# Shaping a minibinder for Phloem protein 2-like

The target was Phloem protein 2-like, from Nepetoideae.

Target sequence: MDDQPVGNVHSNPHLTGDPSKVKGPDSDGSFSIPVRALNITWGNDSRYWELVKLCETEIKLAGFEEGAELQQVNWLQVTGKFELVTFNIEPKLYKVYCMMKFNEDSFGWSHAPIKFKVKLEGGSESEVKVNLQKYREKPMMWHKVYAGEFNVVGDGSSMTAEVGMFEVETDWWKGGAILGGVRIEPDL

Starting binder sequence: MEISKKEKEIQFNRHTKAIIKYFRENPDVDILSEAKEYLKNFDKMDLELKLLIAQAIMKEIQQRELAQ

The two are predicted to dock like this:
């Protein structure tokens, strides 16, 4: 009898982020969280998500070489954690953006707002609800979706920043979008 | 909330394309178990749409068994 433990029947269906893939700081102090640095529920199951390479023109617009294409889900959960000490982060206000594109056949984005959470452990916390239908109404272009902000005070040592994109309160299906990644930009 | 006829068509096409591709790319998967798990996510889906997707999945299962 072949042993079929829970979660091992079909390999791990969730993408576990590799935080060493976070890039930055850039010359302007910005950071880039590529999708491989994000935890994506169902992200390794091609029924729900598929990693796609972006072409050169899309890389310039999205700022990432690879995106996570959302086929469709009724449990949207994308998270990431990173240690600020790793990046010599300066004490500033940082704004967080999700780079997203909506395909012509996207659907389900008008039903419930998407919750974006940004948390600095031991510091600020931000929660923003956005109805993404307004972005979906301009399909096939990259949108820089404001997802919240965090304020770094002091030297940032021992601090963990957490980002998240959620719609887990309804059973409504939504899909046909590409997440390019997360940009974190200092505010002057 | 009722979804439009166009949205029903979009959802049907996206769901069936994704799961049929999955079954074809993963011939060793227990297709009935996976179909059951996938369909459990349709609790609040429009009944007509749910039935059409389930019918397409069952057709794929039958075709896979006949190809054995």

The complexes described here were modeled, and every binding outcome is a prediction drawn from them rather than a measurement.

## 1. Binder positions 7, 10 and 18

We began with p.Glu7Arg, p.Ile10Leu and p.Ala18Ile, and this mutant came out far behind the starting design in the prediction. All three sites lay in helix 1, where Glu7 had touched target Phe107, Ile10 target Asp105 and Phe107, and Ala18 target Arg47. The mutant could not be placed reliably on the target, so no single substitution could be blamed.

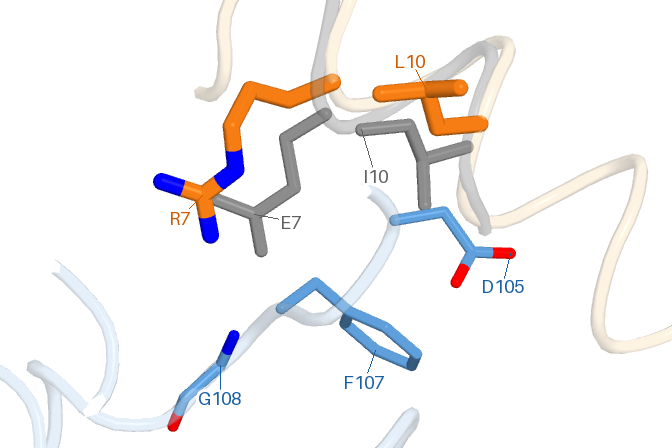
Substitutions p.Glu7Arg and p.Ile10Leu, laid onto the earlier pose near target Asp105, Phe107 and Gly108, with old side chains gray, new ones orange and target residues blue. Throughout, dashed lines are the polar contacts of just the one model drawn; the description keeps to bonds found in a majority of the models.

## 2. Binder positions 10, 29 and 38

With p.Ile10Phe, p.Val29Ala and p.Tyr38Arg, the prediction put the mutant far behind, and its pose was uncertain. Val29, in a loop, had no lasting target contact, but Tyr38, in helix 2, had rested against target Arg47 and Tyr48. An arginine there might repel Arg47, and a ring at position 10 might crowd target Phe107.

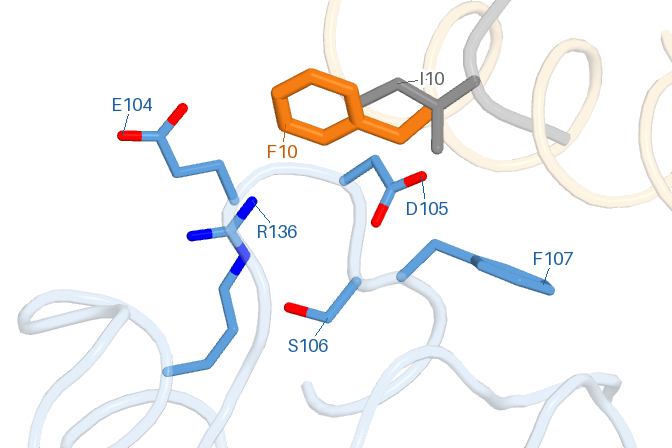
Substitution p.Ile10Phe beside target Asp105, Phe107 and Arg136.

## 3. Binder positions 10 and 11

The pair p.Ile10Val and p.Gln11Asn also came out far behind in the prediction, with no dependable pose. Both original residues had leaned on target Phe107, and each replacement was one carbon shorter. Perhaps they no longer reached the ring.

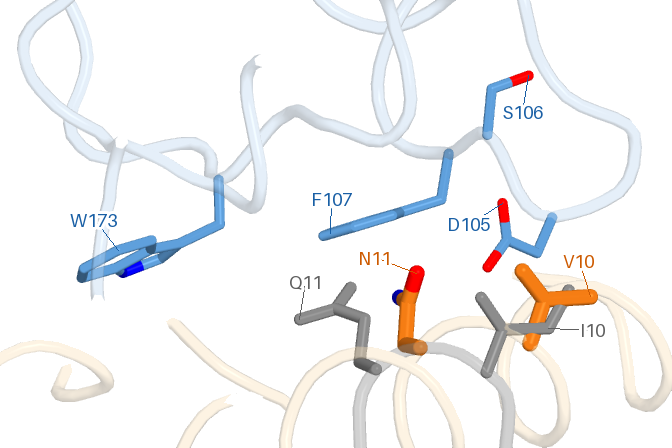
Substitutions p.Ile10Val and p.Gln11Asn near target Asp105, Phe107 and Trp173.

## 4. Binder positions 42 and 44

Combining p.Phe42Leu and p.Lys44Asn left the mutant about level in the prediction. Leu42, in helix 2, still met target Trp173, while Asn44, in the following loop, added a hydrogen bond to target Asp171. Binder Tyr38 gained a hydrogen bond to target Gln72 as Arg14 lost its own, and binder Asn41 gave up contacts with target Asn74 and Trp173. Gains and losses may have canceled, and the starting design remained the best design so far.

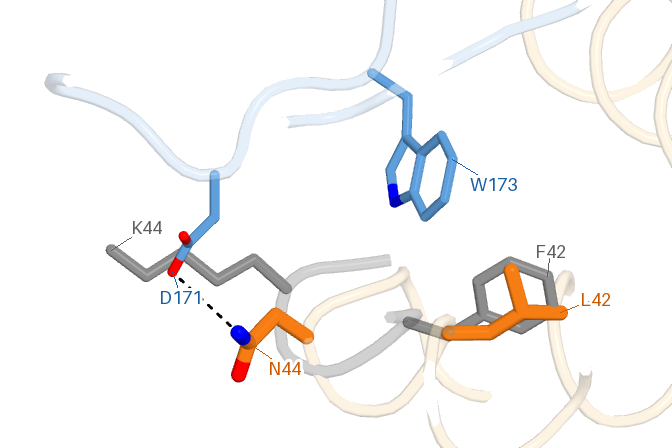
Substitutions p.Lys44Asn and p.Phe42Leu with target Asp171 and Trp173.

## 5. Binder positions 22 and 38

Next came p.Tyr22Phe and p.Tyr38Phe, which finished far behind in the prediction. These tyrosines, in helices 1 and 2, had both lain against target Arg47. Each lost only its hydroxyl, yet the model found no convincing pose, and the earlier contacts did not reveal why.

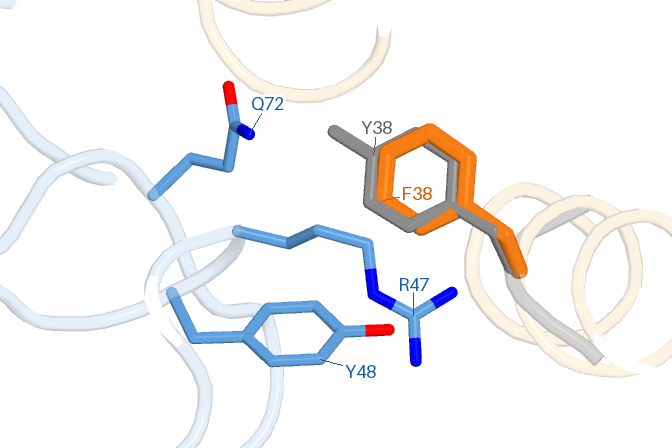
Substitution p.Tyr38Phe near target Arg47, Tyr48 and Gln72.

## 6. Binder positions 15 and 41

The mutant carrying p.His15Phe and p.Asn41Arg came out ahead in the prediction and became the best design so far. In helix 1, Phe15 kept the histidine's contacts with target Gln72 and Trp173 and also reached Phe107; a nonpolar ring plausibly suited those aromatic neighbors.

In helix 2, Arg41 kept a hydrogen bond to target Tyr48 and now lay against that residue and target Trp42. It lost the asparagine's contacts with target Asn74 and Trp173 and brought a positive charge near target Arg47, while binder Glu7 loosened from Phe107. Either substitution could have supplied the gain.

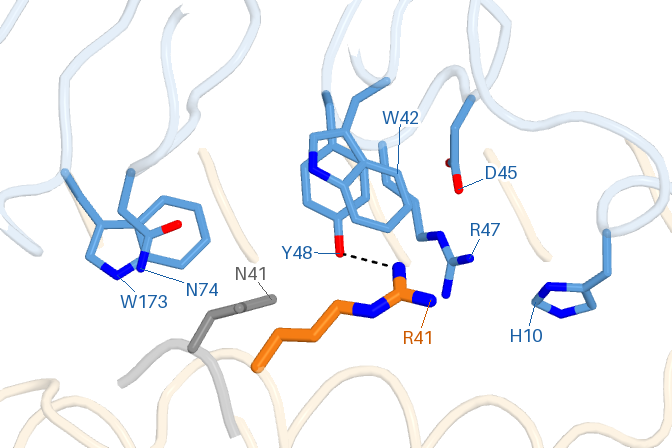
Substitution p.Asn41Arg among target Trp42, Asp45, Arg47, Tyr48 and Trp173.

## 7. Binder positions 22 and 42

Adding p.Tyr22Phe and p.Phe42Ile moved the design ahead in the prediction, and both were carried forward. Phe22 stayed against target Arg47 and Ile42 against target Trp173. Binder Ile10 slipped off target Phe107 and Arg14 lost a hydrogen bond to target Gln72, so the contacts did not explain the gain. Still, phenylalanine at 22 was evidently acceptable here, which cast suspicion on p.Tyr38Phe in mutant 5.

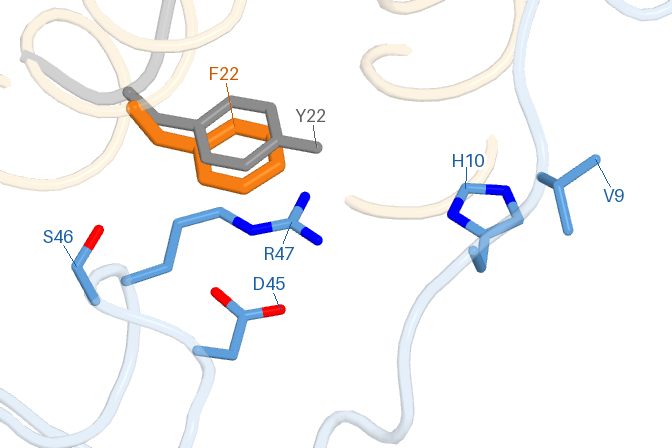
Substitution p.Tyr22Phe near target Val9, Asp45 and Arg47.

## 8. Binder positions 38 and 42

For p.Tyr38Phe with p.Ile42Met, the predicted result was far behind the best design so far. Phe38 still touched target Arg47 and Tyr48, Met42 still touched target Trp173, and only the packing of binder Arg14 against target Gln71 disappeared. That hardly explained so large a drop. Both mutants with Phe38 had now fared poorly, suggesting that the hydroxyl mattered, although its removal was never tested alone.

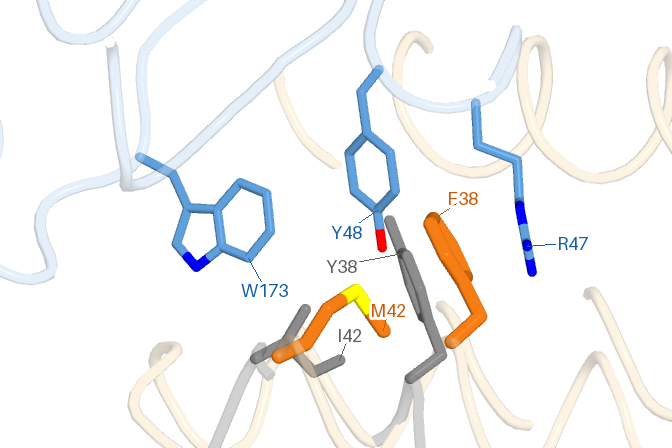
Substitutions p.Tyr38Phe and p.Ile42Met with target Arg47, Tyr48 and Trp173.

## 9. Binder positions 15, 22 and 44

Together, p.Phe15Leu, p.Phe22Tyr and p.Lys44Arg fell far behind in the prediction and yielded no trustworthy pose. Phe15 had spanned target Gln72, Phe107 and Trp173, which a smaller leucine might not manage. The other substitutions restored a hydroxyl beside target Arg47 and enlarged a side chain that had formed a salt bridge with target Asp171. Their effects could not be separated.

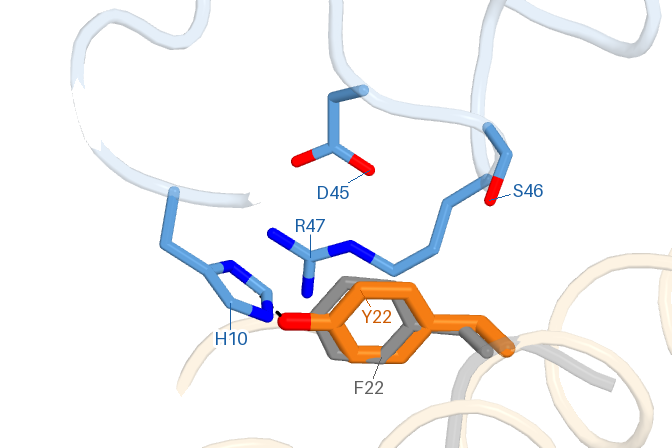
Substitution p.Phe22Tyr near target Asp45, Ser46 and Arg47.

## 10. Binder positions 7, 34 and 41

The prediction placed the mutant with p.Glu7Phe, p.Glu34Trp and p.Arg41Leu far behind, and left its position unresolved. Glu7 had only grazed target Phe107 and Gly108, but Glu34, in helix 2, had made a salt bridge with target Arg47, and Arg41 a hydrogen bond with target Tyr48. Tryptophan could not replace that charge, nor leucine that hydrogen bond, which may have been costly.

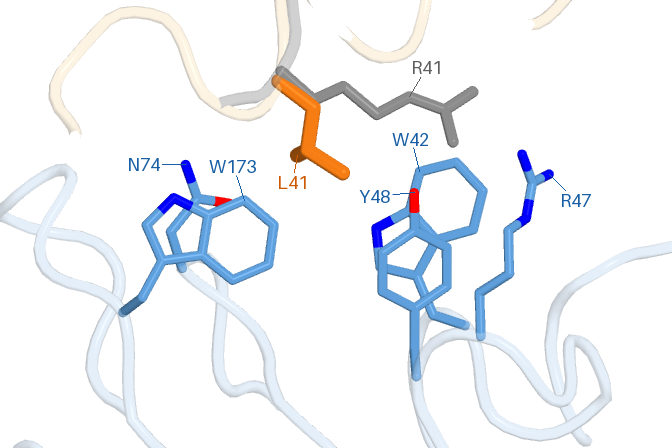
Substitution p.Arg41Leu, laid onto the earlier pose near target Trp42, Arg47 and Tyr48.

## 11. Binder positions 10 and 22

Pairing p.Ile10Lys with p.Phe22Tyr gave a mutant that came out far behind in the prediction. Lys10 lost the isoleucine's packing against target Asp105 and sat near the like charge of target Arg136, while Tyr22 still met target Arg47. Binder Arg14 lost its packing on Asp105 and its hydrogen bond to the backbone of target Gln71, and binder Tyr38 left Arg47. New salt bridges, from binder Glu7 to Arg136 and from Arg14 to target Glu69, apparently did not compensate.

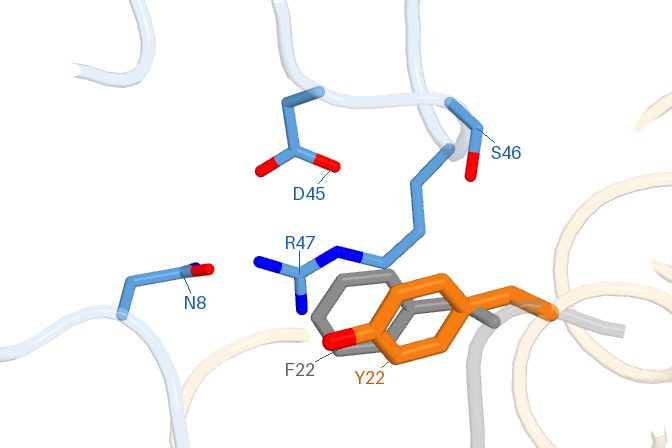
Substitution p.Phe22Tyr beside target Asn8, Ser46 and Arg47.

## 12. Binder positions 44, 45 and 46

The loop substitutions p.Lys44Asn, p.Met45Leu and p.Asp46Glu came out ahead in the prediction, making this the best design so far. Asn44 traded the lysine's salt bridge for hydrogen bonds to target Asp171, including its backbone, and to target Trp173. Leu45 kept the contact with Trp173, and position 46 had no stable partner before or after. Binder Ile10 regained target Phe107, while Tyr38 left target Tyr48.

A short amide may have suited this target loop, but Asn44 had also appeared in mutant 4 without a net gain, so its company probably mattered.

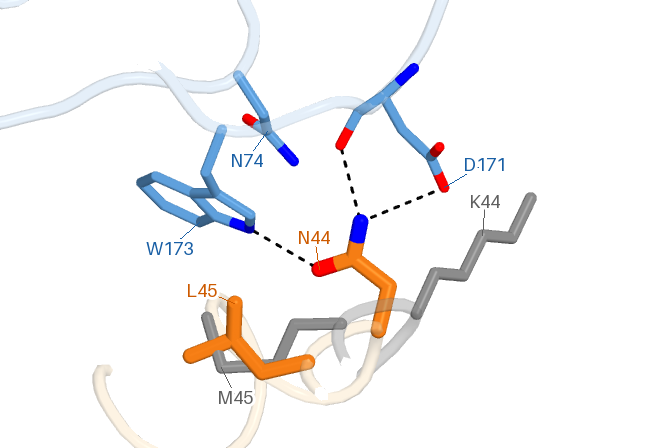
Substitutions p.Lys44Asn and p.Met45Leu with target Asn74, Asp171 and Trp173.

## 13. Binder positions 14, 15 and 44

With p.Arg14Tyr, p.Phe15Tyr and p.Asn44Tyr, the mutant landed far behind in the prediction and lacked a credible pose. Arg14, in helix 1, had hydrogen-bonded to target Gln71, leaned on Phe107 and paired with Asp105, a salt bridge tyrosine could not make. A hydroxyl at 15 might also have crowded target Trp173, and a bulky ring at 44 might have disrupted the bonds to target Asp171.

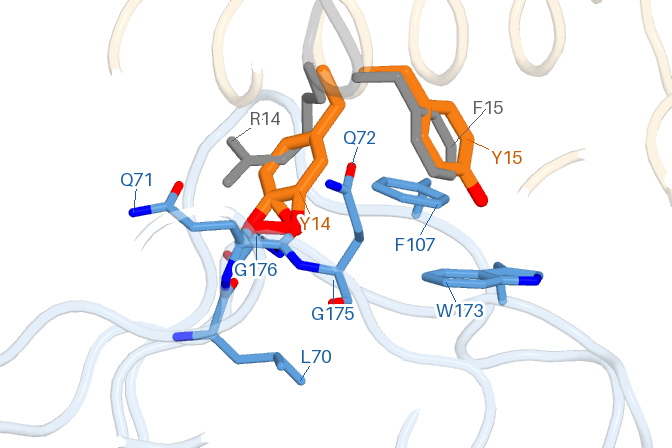
Substitutions p.Arg14Tyr and p.Phe15Tyr among target Gln71, Gln72, Phe107 and Trp173.

## 14. Binder positions 31 and 32

Substitutions p.Ile31Tyr and p.Leu32Glu came out roughly even in the prediction and were not kept. Neither helix 2 position engaged the target consistently, before or after, which probably explained the tolerance. Binder Tyr38 did regain contact with target Tyr48.

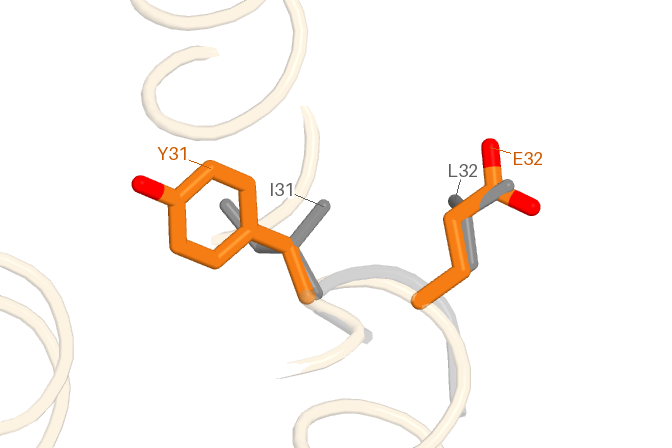
Substitutions p.Ile31Tyr and p.Leu32Glu, with no target residue close enough to be drawn.

## 15. Binder positions 19 and 50

The combination of p.Ile19Leu and p.Lys50Tyr ended far behind in the prediction. Ile19, in helix 1, had packed against target Arg47, which Leu19 merely brushed. Position 50, in helix 3, had no regular target contact with either residue. Binder Tyr38 regained target Tyr48, but Asn44 lost a hydrogen bond and its packing with target Asp171. The altered branching at 19 may have loosened the fit, though an indirect effect of Tyr50 remained possible.

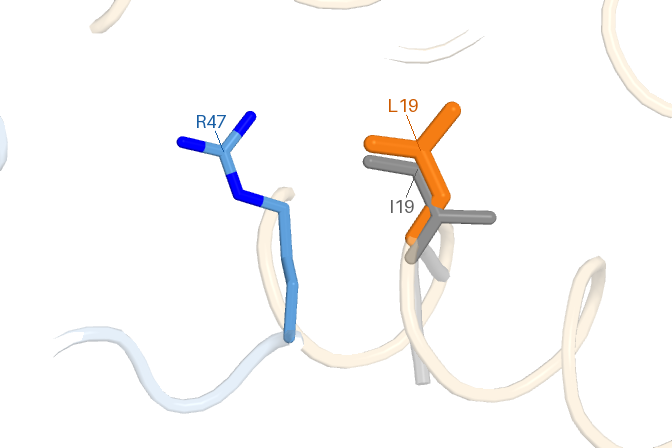
Substitution p.Ile19Leu beside target Arg47.

## The resulting design and the target's preferences

Mutant 12 was the best overall, far ahead of the start in the prediction and with a confidently modeled interface. It carried p.His15Phe, p.Tyr22Phe, p.Asn41Arg, p.Phe42Ile, p.Lys44Asn, p.Met45Leu and p.Asp46Glu.

Final binder sequence: MEISKKEKEIQFNRFTKAIIKFFRENPDVDILSEAKEYLKRIDNLELELKLLIAQAIMKEIQQRELAQ

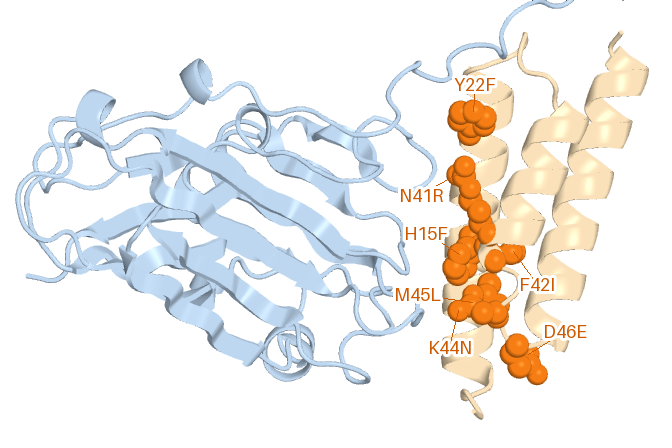
The final complex, with the target pale blue, the binder pale orange and side chains that differ from the start as orange spheres.

So what did this target want? Around its Phe107, the predictions favored binder Ile10, Gln11 and a phenylalanine ring at 15, with Arg14 bonding to target Gln71 and Asp105. Around its Arg47, they favored packing from binder Ala18, Ile19, Phe22 and Tyr38, plus a negative charge at 34. Binder Lys21 paired with target Glu50, and the long, positive Arg41 reached target Trp42, Asp45 and Tyr48. At target Trp173 and Asp171, the preferred arrangement was branched nonpolar side chains at binder positions 42 and 45, with a small hydrogen-bonding amide at 44.

The predictions argued against replacing binder Ile10, Arg14, Ile19 or Glu34, removing the hydroxyl of Tyr38, or exchanging Phe15 for leucine or tyrosine. Because substitutions always came in groups, these preferences remained inferences about combinations.